The target is a bacterial protein containing a DUF192 domain, and the sequence shown may be just one domain of it.

Target sequence: MNVAGIELEIELATTPEEHILGLMYRDRLGDNEGMLFVFPKEKHLSFWMKDTRIPLSIAFINADGRIVQIESMKPYSLDTHVSREKAKYALEMNDGWFKTHKVKEDDMVKIPLTSDDKKMTGNAR

The site is mostly loops, bordered by a helix, and the binder is a nanobody, numbered sequentially along its chain.

Starting binder: QVQLVESGGGLVQPGRSLRLSCAASGYDLSLGAVAWYRQAPGKQRELVASIDPDGDTNYADSVKGRFTISRDNGKNTVYLQMNSLKPEDTAVYYCNVIQSSYWGQGTQVTVSS

Co-folded model of the target and the binder:
């Protein structure tokens, strides 16, 4: 996955179980490593930092690949982060990554394509 | 298909109690963290309470000591017991599984004399 001209090493979270686990219990994340959460439909998304040791930033992304919201999230916090608009994807990176690379709300990102991605992009129309 | 359905909202006088229910179908609520949110007109949606699979709970400061979240796994249902209700508690209350796209439609709670 390429964002801001940088090739990212992204884990995909595509199942409900993977969504719930996220990056919990991880001790570190490399500078350009992250997790892309993929949901079946556009809806409001809620995230927290329960059992999550790494400081993270999250980008909520709609079905068109538009970043609708970016937030910083504190380790172990039970506060929730709810997308203000409906989103289909969430990208978690090390805290401050989006700011450092000048990635902002309303920027477009290209979602990785797979056999399932072809099906999902067809449904998003 | 996963469906969350809230119930138990209504109009009550200050100082009274209500119990909200969030019943799920197509998803086992014991596997996820379940939260109640509320949104008043013109305000941001706020977390009210959450309960995780281990039974650990979290509450907003504004409701702590008055509201209690609980889960009945046998009925696949999460509850919000709301005691000592205040006009400031007036909102639409939503049930959600945290780190999912699963939301209920909301139930209105109105606290007015």
């Amino acid at each position: 996955m390429n964002v801001a001209g940088i090739e990212l090493e992204i884990e995909l979270a595509t199942t409900p179980e993977e969504h719930i686990l996220g990056l919990m219990y991880r001790d570190r994340l490399g500078d350009n490593e992250g997790m892309l959460f993929v949901f079946p439909k556009e809806k409001h998304l809620s995230f927290w930092m329960k059992d999550t040791r790494i400081p993270l930033s999250i980008a909520f992304i709609n079905a068109d690949g538009r970043i609708v919201q970016i937030e910083s999230m504190k380790p172990y916090s039970l506060d929730t982060h709810v997308s203000r608009e409906k989103a289909k994807y969430a990208l978690e990176m090390n805290d401050g990554w989006f700011k450092t690379h000048k990635v902002k709300e309303d920027d477009m990102v290209k979602i990785p394509l797979t056999s399932d991605d072809k099906k999902m992009t067809g449904n998003a129309r | 298909q996963v469906q969350l359905v809230e119930s138990g909202g209504g109009l009550v006088q200050p100082g009274r109690s209500l119990r909200l229910s969030c019943a799920a179908s197509g998803y086992d609520l014991s596997l996820g963290a379940v939260a109640w949110y509320r949104q008043a007109p013109g305000k941001q949606r706020e977390l009210v309470a959450s309960i995780d699979p281990d039974g650990d709970t979290n509450y907003a400061d504004s409701v702590k000591g008055r509201f209690t979240i609980s889960r009945d796994n046998g009925k696949n249902t999460v509850y919000l017991q709301m005691n000592s209700l205040k006009p400031e508690d007036t909102a639409v209350y939503y049930c959600n599984v945290i780190q999912s796209s699963y939301w209920g439609q909301g139930t209105q709670v109105t606290v007015s004399s």

At the start, binder Ala33, Ile98 and Gln99 gather around target Trp48, binder Asp52 pairs with target Lys50, and framework residues cover target His44, Thr80 and Val82. All structures and binding outcomes here come from computation, and none has been measured. Every substitution is in the binder, and each variant is compared with the best design so far, called the reference.

## Variant 1

What does Ser101Gly in CDR3 do?

Prediction: It is predicted to strengthen binding and enters the reference. Serine grazes target Phe39 and Lys43, while glycine lies lightly against target Lys43, His44 and Leu45. No firm contact appears, so the benefit may come from backbone freedom.

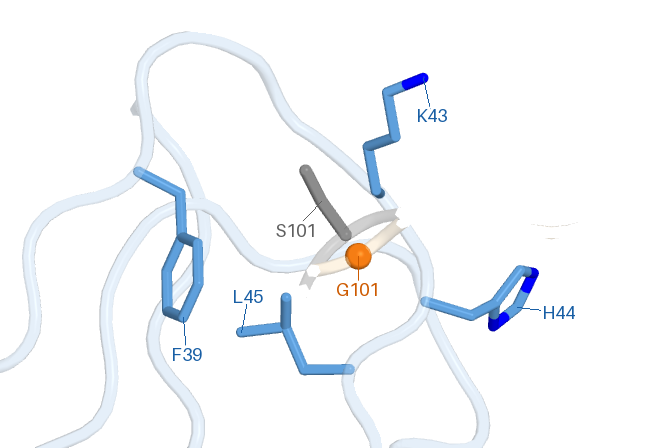
Ser101Gly, with the old residue in gray, the new in orange, and target Phe39, Lys43, His44 and Leu45 in blue. In every panel, a dashed line is a polar contact in that particular model; some don't hold up in repeat predictions, and the text doesn't count them.

## Variant 2

How does Gln99Tyr in CDR3 fare?

Prediction: Predicted binding is greatly reduced. Glutamine hydrogen-bonds to the backbone of target His19 and Trp48, pairs its own backbone with target Ser46, and rests on target Phe47. The variant cannot be placed reliably, perhaps because a bulky ring cannot reproduce the amide's bonds.

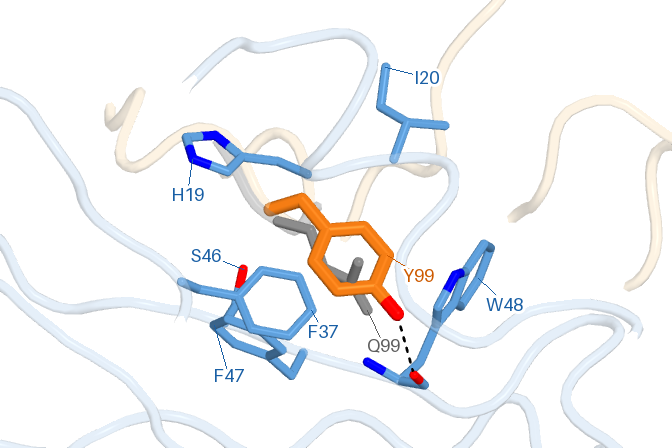
Gln99Tyr among target His19, Ser46, Phe47 and Trp48.

## Variant 3

What follows from Asn58Tyr in CDR2 with Gln99Ser in CDR3?

Prediction: This is expected to be a much weaker binder, and its placement is uncertain. Serine is probably too short for glutamine's hydrogen bonds, although replacing the asparagine against target Leu78 may also contribute.

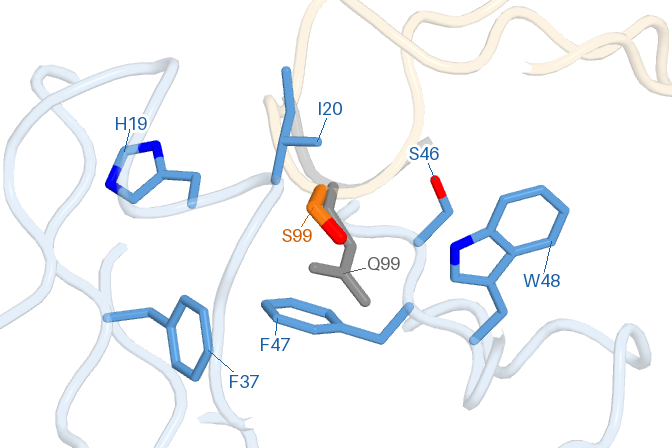
Gln99Ser beside target His19, Ser46, Phe47 and Trp48.

## Variant 4

What about Ser50Trp in CDR2 with Gly101Leu in CDR3?

Prediction: The pair is predicted to be harmful. Where the small residues made only light contact, tryptophan presses on target Trp48 and Leu78, hydrogen-bonding to the latter's backbone, and leucine meets target Phe39 and Pro40. However, binder Asp52, Asn58 and Ile98 lose their packing against target Lys50, Leu78 and Phe47, respectively. The added bulk may shift the interface.

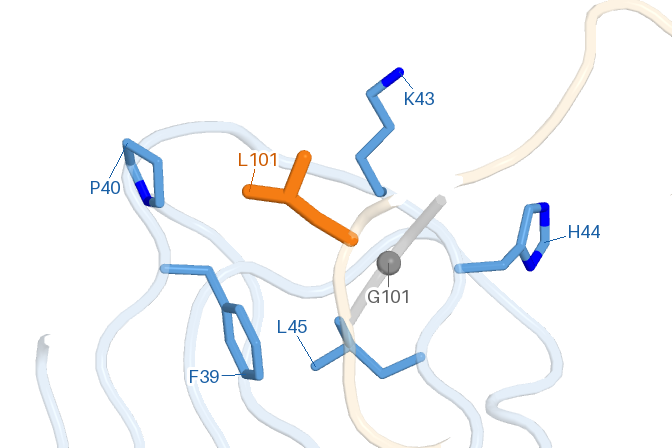
Gly101Leu near target Phe39, Pro40 and Lys43.

## Variant 5

How do Val34Thr in CDR1 and Ser100Thr in CDR3 affect binding?

Prediction: Predicted binding is improved, and both are carried forward. Binder Ser100 only brushes target Phe39, whereas threonine settles against target Ile20, plausibly because its extra methyl suits that nonpolar side chain. Binder position 34 makes no lasting contact either way, and neither substitution is tested alone.

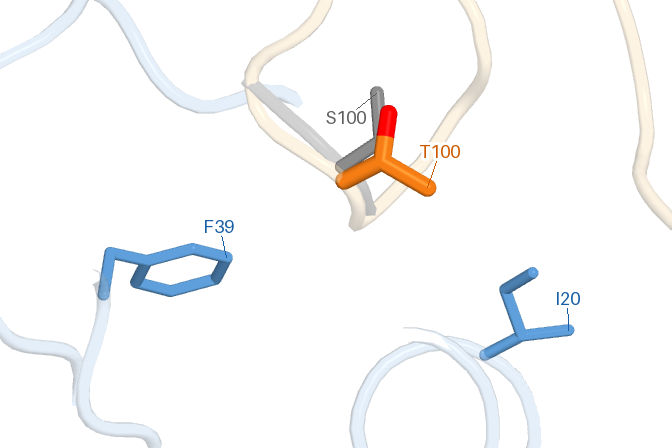
Ser100Thr with target Ile20 and Phe39.

## Variant 6

What happens with Leu31Met in CDR1 and Val97Phe in CDR3?

Prediction: Together they are predicted to weaken binding. Leucine skims target Ile20 and valine skims target Ser46, while methionine now lies against target Glu17 and phenylalanine against target Ile20. These closer contacts do not explain the loss.

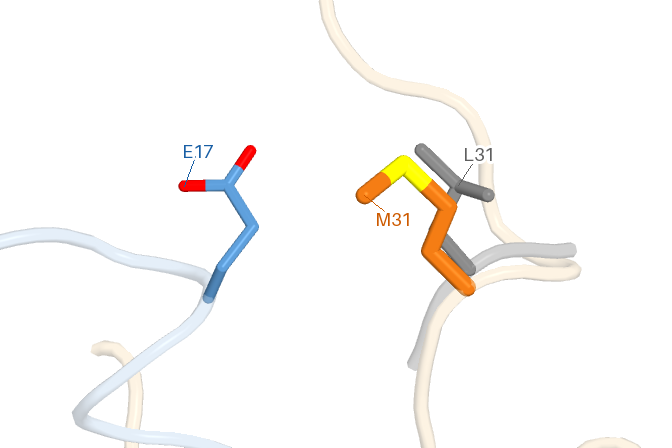
Leu31Met beside target Glu17.

## Variant 7

What is the effect of Gly32Glu in CDR1 with Thr100Ser in CDR3?

Prediction: Predicted binding is sharply reduced. Serine gives up threonine's hold on target Ile20 for a faint touch on target Phe39. Glutamate presses against that isoleucine, which glycine only grazed. Both lost packing and a charge beside a nonpolar surface could be costly.

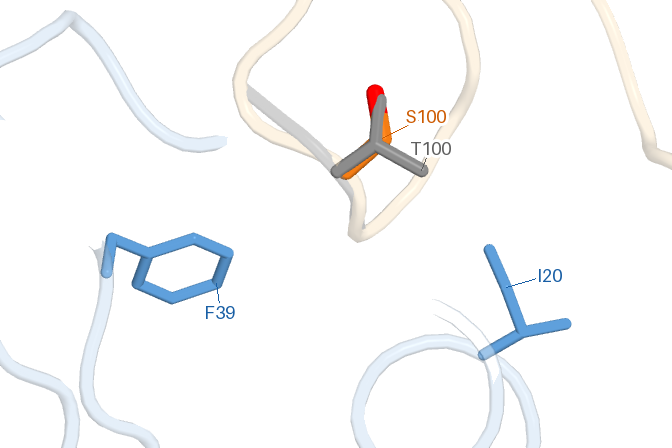
Thr100Ser with target Ile20 and Phe39.

## Variant 8

How do Leu31Ile in CDR1 and Asn96His in CDR3 fare?

Prediction: They are predicted to be very harmful. Isoleucine loses leucine's slight contact with target Ile20, and histidine, like asparagine, hydrogen-bonds to target Ser46. The ring may fit poorly, but the contacts leave so large a drop unexplained.

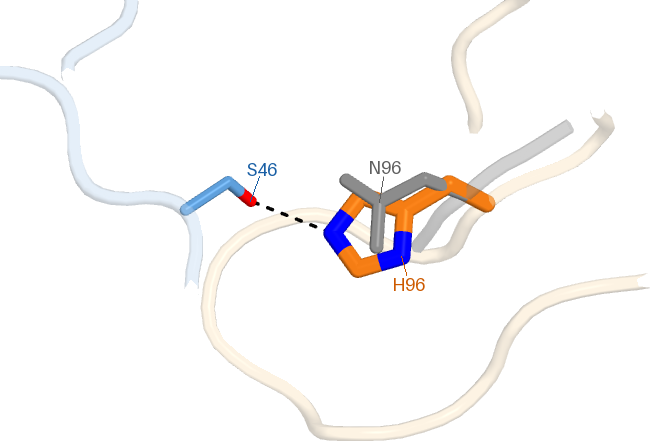
Asn96His next to target Ser46.

## Variant 9

What does Leu31Arg in CDR1 do alone?

Prediction: Predicted binding is essentially unchanged, and the reference keeps leucine. Both side chains brush target Ile20. Arginine also approaches target Glu17 without forming a salt bridge, which suggests a tolerant position at the rim.

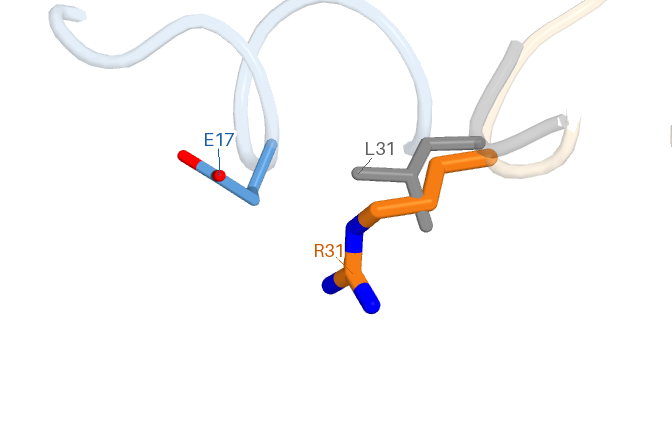
Leu31Arg near target Glu17.

## Variant 10

What comes of Asp28Thr in CDR1 with Asp54Lys in CDR2?

Prediction: This variant is expected to be a stronger binder and becomes the reference. Neither position holds a persistent target contact before or after, so contacts offer no explanation. Removing negative charge might alter loop shape or longer-range electrostatics.

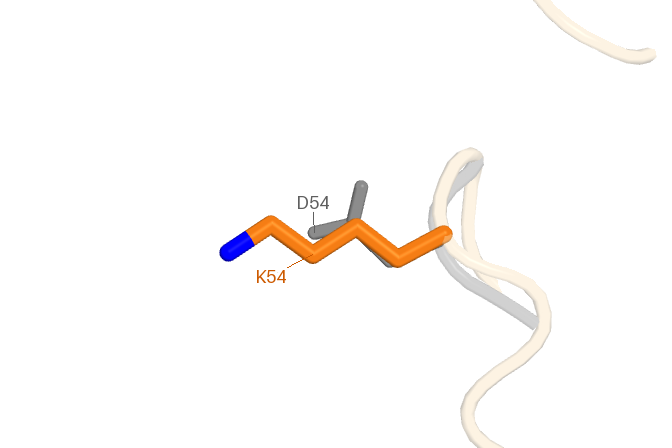
Asp54Lys, with no target residue close enough to draw.

## Variant 11

How does CDR3 respond to Ile98Gly and Tyr102Trp?

Prediction: The pair is predicted to weaken binding severely, and no dependable complex emerges. In the reference, isoleucine sits against target Phe47 and Trp48, while tyrosine merely skims target Pro16 and Lys43. Lost hydrophobic packing is the likelier cause, though tryptophan may contribute.

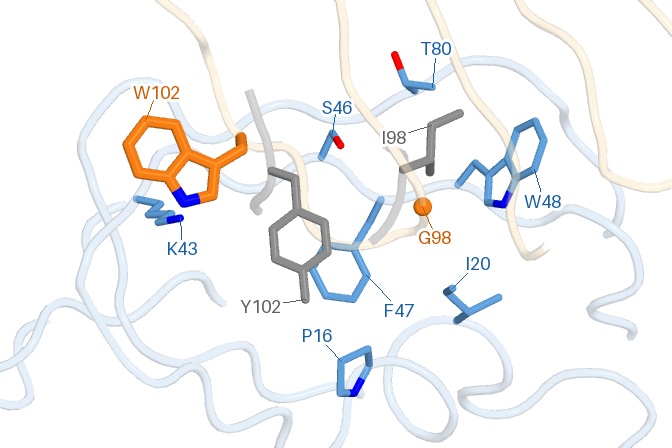
Ile98Gly and Tyr102Trp laid onto the reference pose, near target Pro16, Lys43, Phe47 and Trp48.

## Variant 12

What about Tyr27Leu in CDR1 with Asn58Ser in CDR2?

Prediction: A much weaker binder is expected. Serine preserves asparagine's contact with target Leu78, and leucine loses only a glancing touch on target Ile20. These small differences do not account for the result, though the tyrosine might support the shape of CDR1.

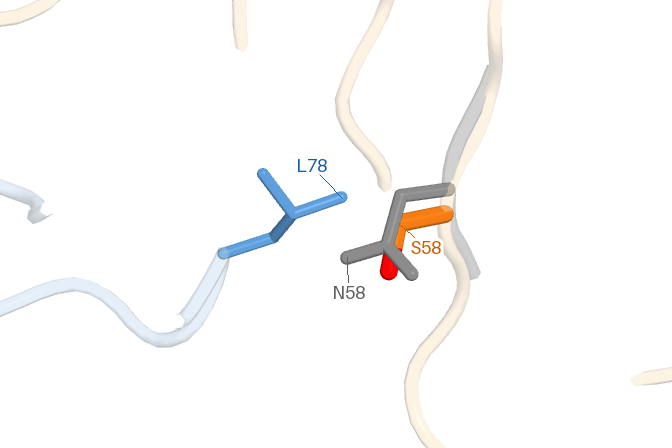
Asn58Ser beside target Leu78.

## Variant 13

What do Asn96Gln and Gly101Leu do together in CDR3?

Prediction: Predicted binding is reduced. The longer glutamine loses the hydrogen bond to target Ser46, although binder Tyr37 gains one there. Leucine replaces glycine's light contacts with packing against target Phe39, Pro40, Lys41 and Lys43, but binder Ile98 leaves target Phe47 and binder Trp103 leaves target Val82. As in variant 4, leucine may displace its neighbors.

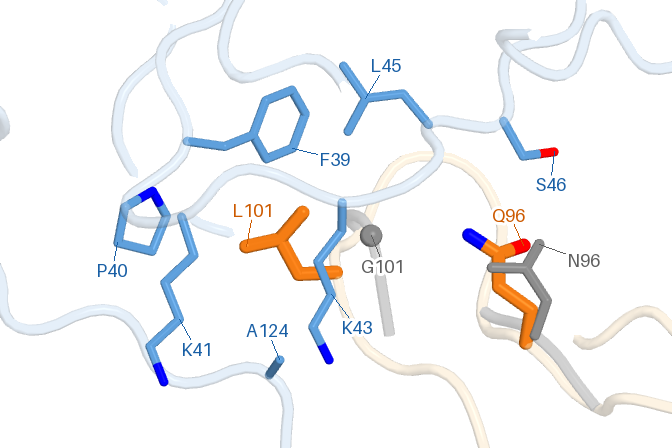
Gly101Leu and Asn96Gln with target Phe39, Pro40, Lys41, Lys43 and Ser46.

## Variant 14

What results from Asp52Asn in CDR2 and Thr100Pro in CDR3?

Prediction: The combination is predicted to be highly harmful, leaving the binder's position unresolved. Neutral asparagine cannot keep aspartate's salt bridge to target Lys50, and proline may distort the loop where threonine meets target Ile20. Either could be responsible.

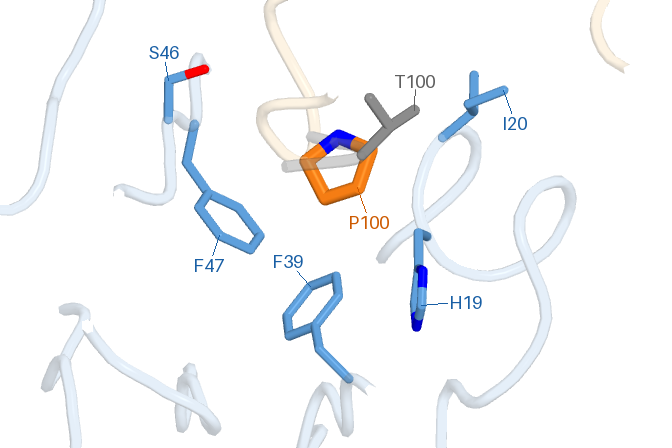
Thr100Pro among target His19, Ile20, Phe39 and Phe47.

## Variant 15

How does Ser50Gly in CDR2 affect binding?

Prediction: It is predicted to weaken binding. Serine's faint contact with target Trp48 disappears, and glycine may also loosen the strand leading to binder Asp52.

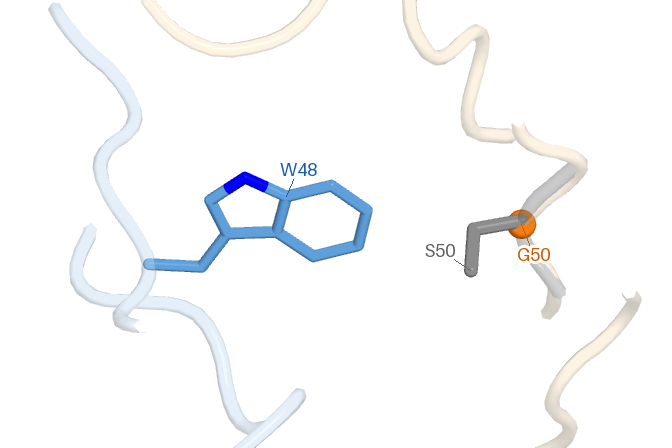
Ser50Gly near target Trp48.

## Variant 16

What does Ile98Val in CDR3 change?

Prediction: Predicted binding is reduced. Valine still meets target Phe47 and Trp48, but with one carbon fewer it probably fills the space beside them less completely.

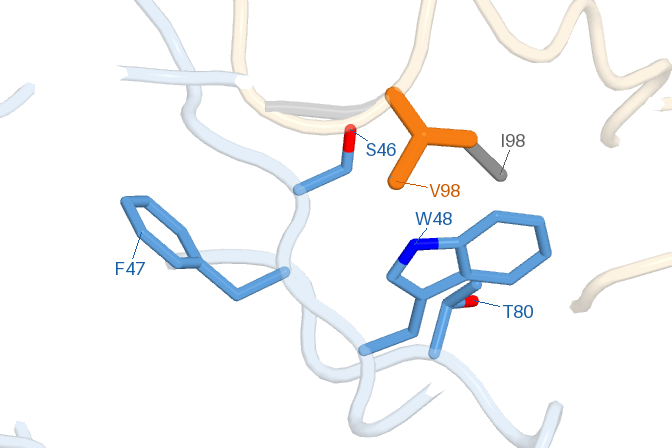
Ile98Val beside target Phe47 and Trp48.

## Variant 17

How do Leu31Ser in CDR1 and Lys54Ser in CDR2 fare?

Prediction: They are predicted to be harmless, but bring no clear gain and are not kept. Binder position 31 still grazes target Ile20, and binder position 54 still has no lasting contact. Lysine itself therefore seems unnecessary for the gain in variant 10.

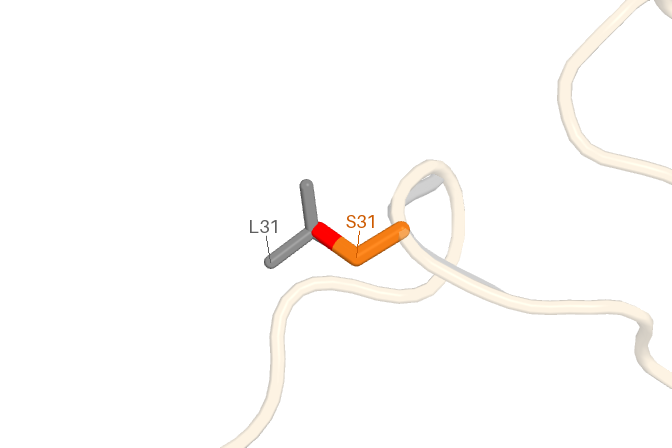
Leu31Ser, with no target residue near enough to show.

## Variant 18

What happens with Leu31Phe in CDR1 and Gly101Asp in CDR3?

Prediction: This is expected to be a weaker binder. Phenylalanine loses the light touch on target Ile20. Aspartate lies more firmly than glycine against target Phe39 and Lys43, and its backbone hydrogen-bonds to the lysine. Packing also grows elsewhere, so the contacts do not explain the loss, although partly burying a charge could be costly.

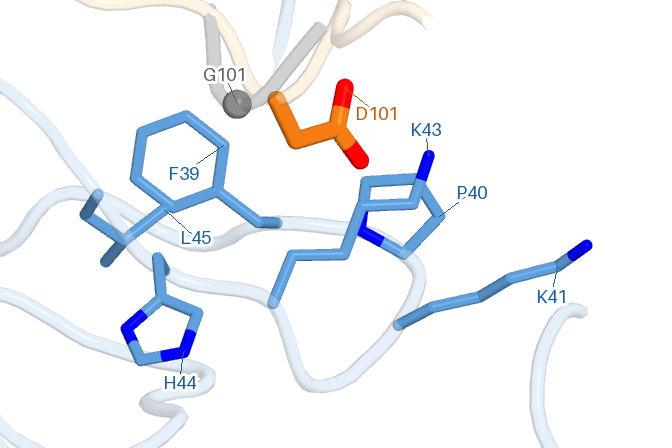
Gly101Asp with target Phe39, Lys43 and their neighbors.

## The best design

The best design is variant 10, which carries Asp28Thr, Val34Thr, Asp54Lys, Ser100Thr and Ser101Gly. Its predicted binding is greatly improved over the start, and its interface is modelled with confidence.

Final binder: QVQLVESGGGLVQPGRSLRLSCAASGYTLSLGATAWYRQAPGKQRELVASIDPKGDTNYADSVKGRFTISRDNGKNTVYLQMNSLKPEDTAVYYCNVIQTGYWGQGTQVTVSS

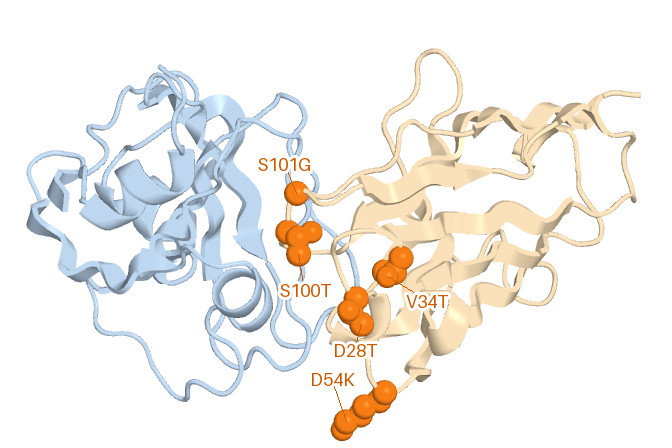
The whole final complex, with the target in pale blue, the binder in pale orange, and side chains that differ from the start as orange spheres.

## What this target wants

The predictions favor a closely fitted CDR3. Binder Gln99 offers an amide to the target backbone, Ile98 supplies hydrophobic bulk against target Phe47 and Trp48, and position 101 does best as glycine. Paired substitutions also point, less directly, to binder Thr100 against target Ile20, the short amide of binder Asn96 at target Ser46, and the negative charge of binder Asp52 opposite target Lys50.

Around this core, binder Ala33 meets target Trp48, and binder Tyr37, Leu47 and Trp103 cover target His44, Thr80 and Val82, though none of these is varied. The predictions also favor keeping binder Ser50 and, more tentatively, Tyr27 and Asn58, with threonine at position 34 and nonacidic residues at 28 and 54. Binder position 31 accepts arginine or serine.

They disfavor replacing binder Gln99, trimming Ile98 or Ser50, and combinations that enlarge positions 32, 50, 96, 97 or 101. On this surface, added contacts often accompany weaker predicted binding.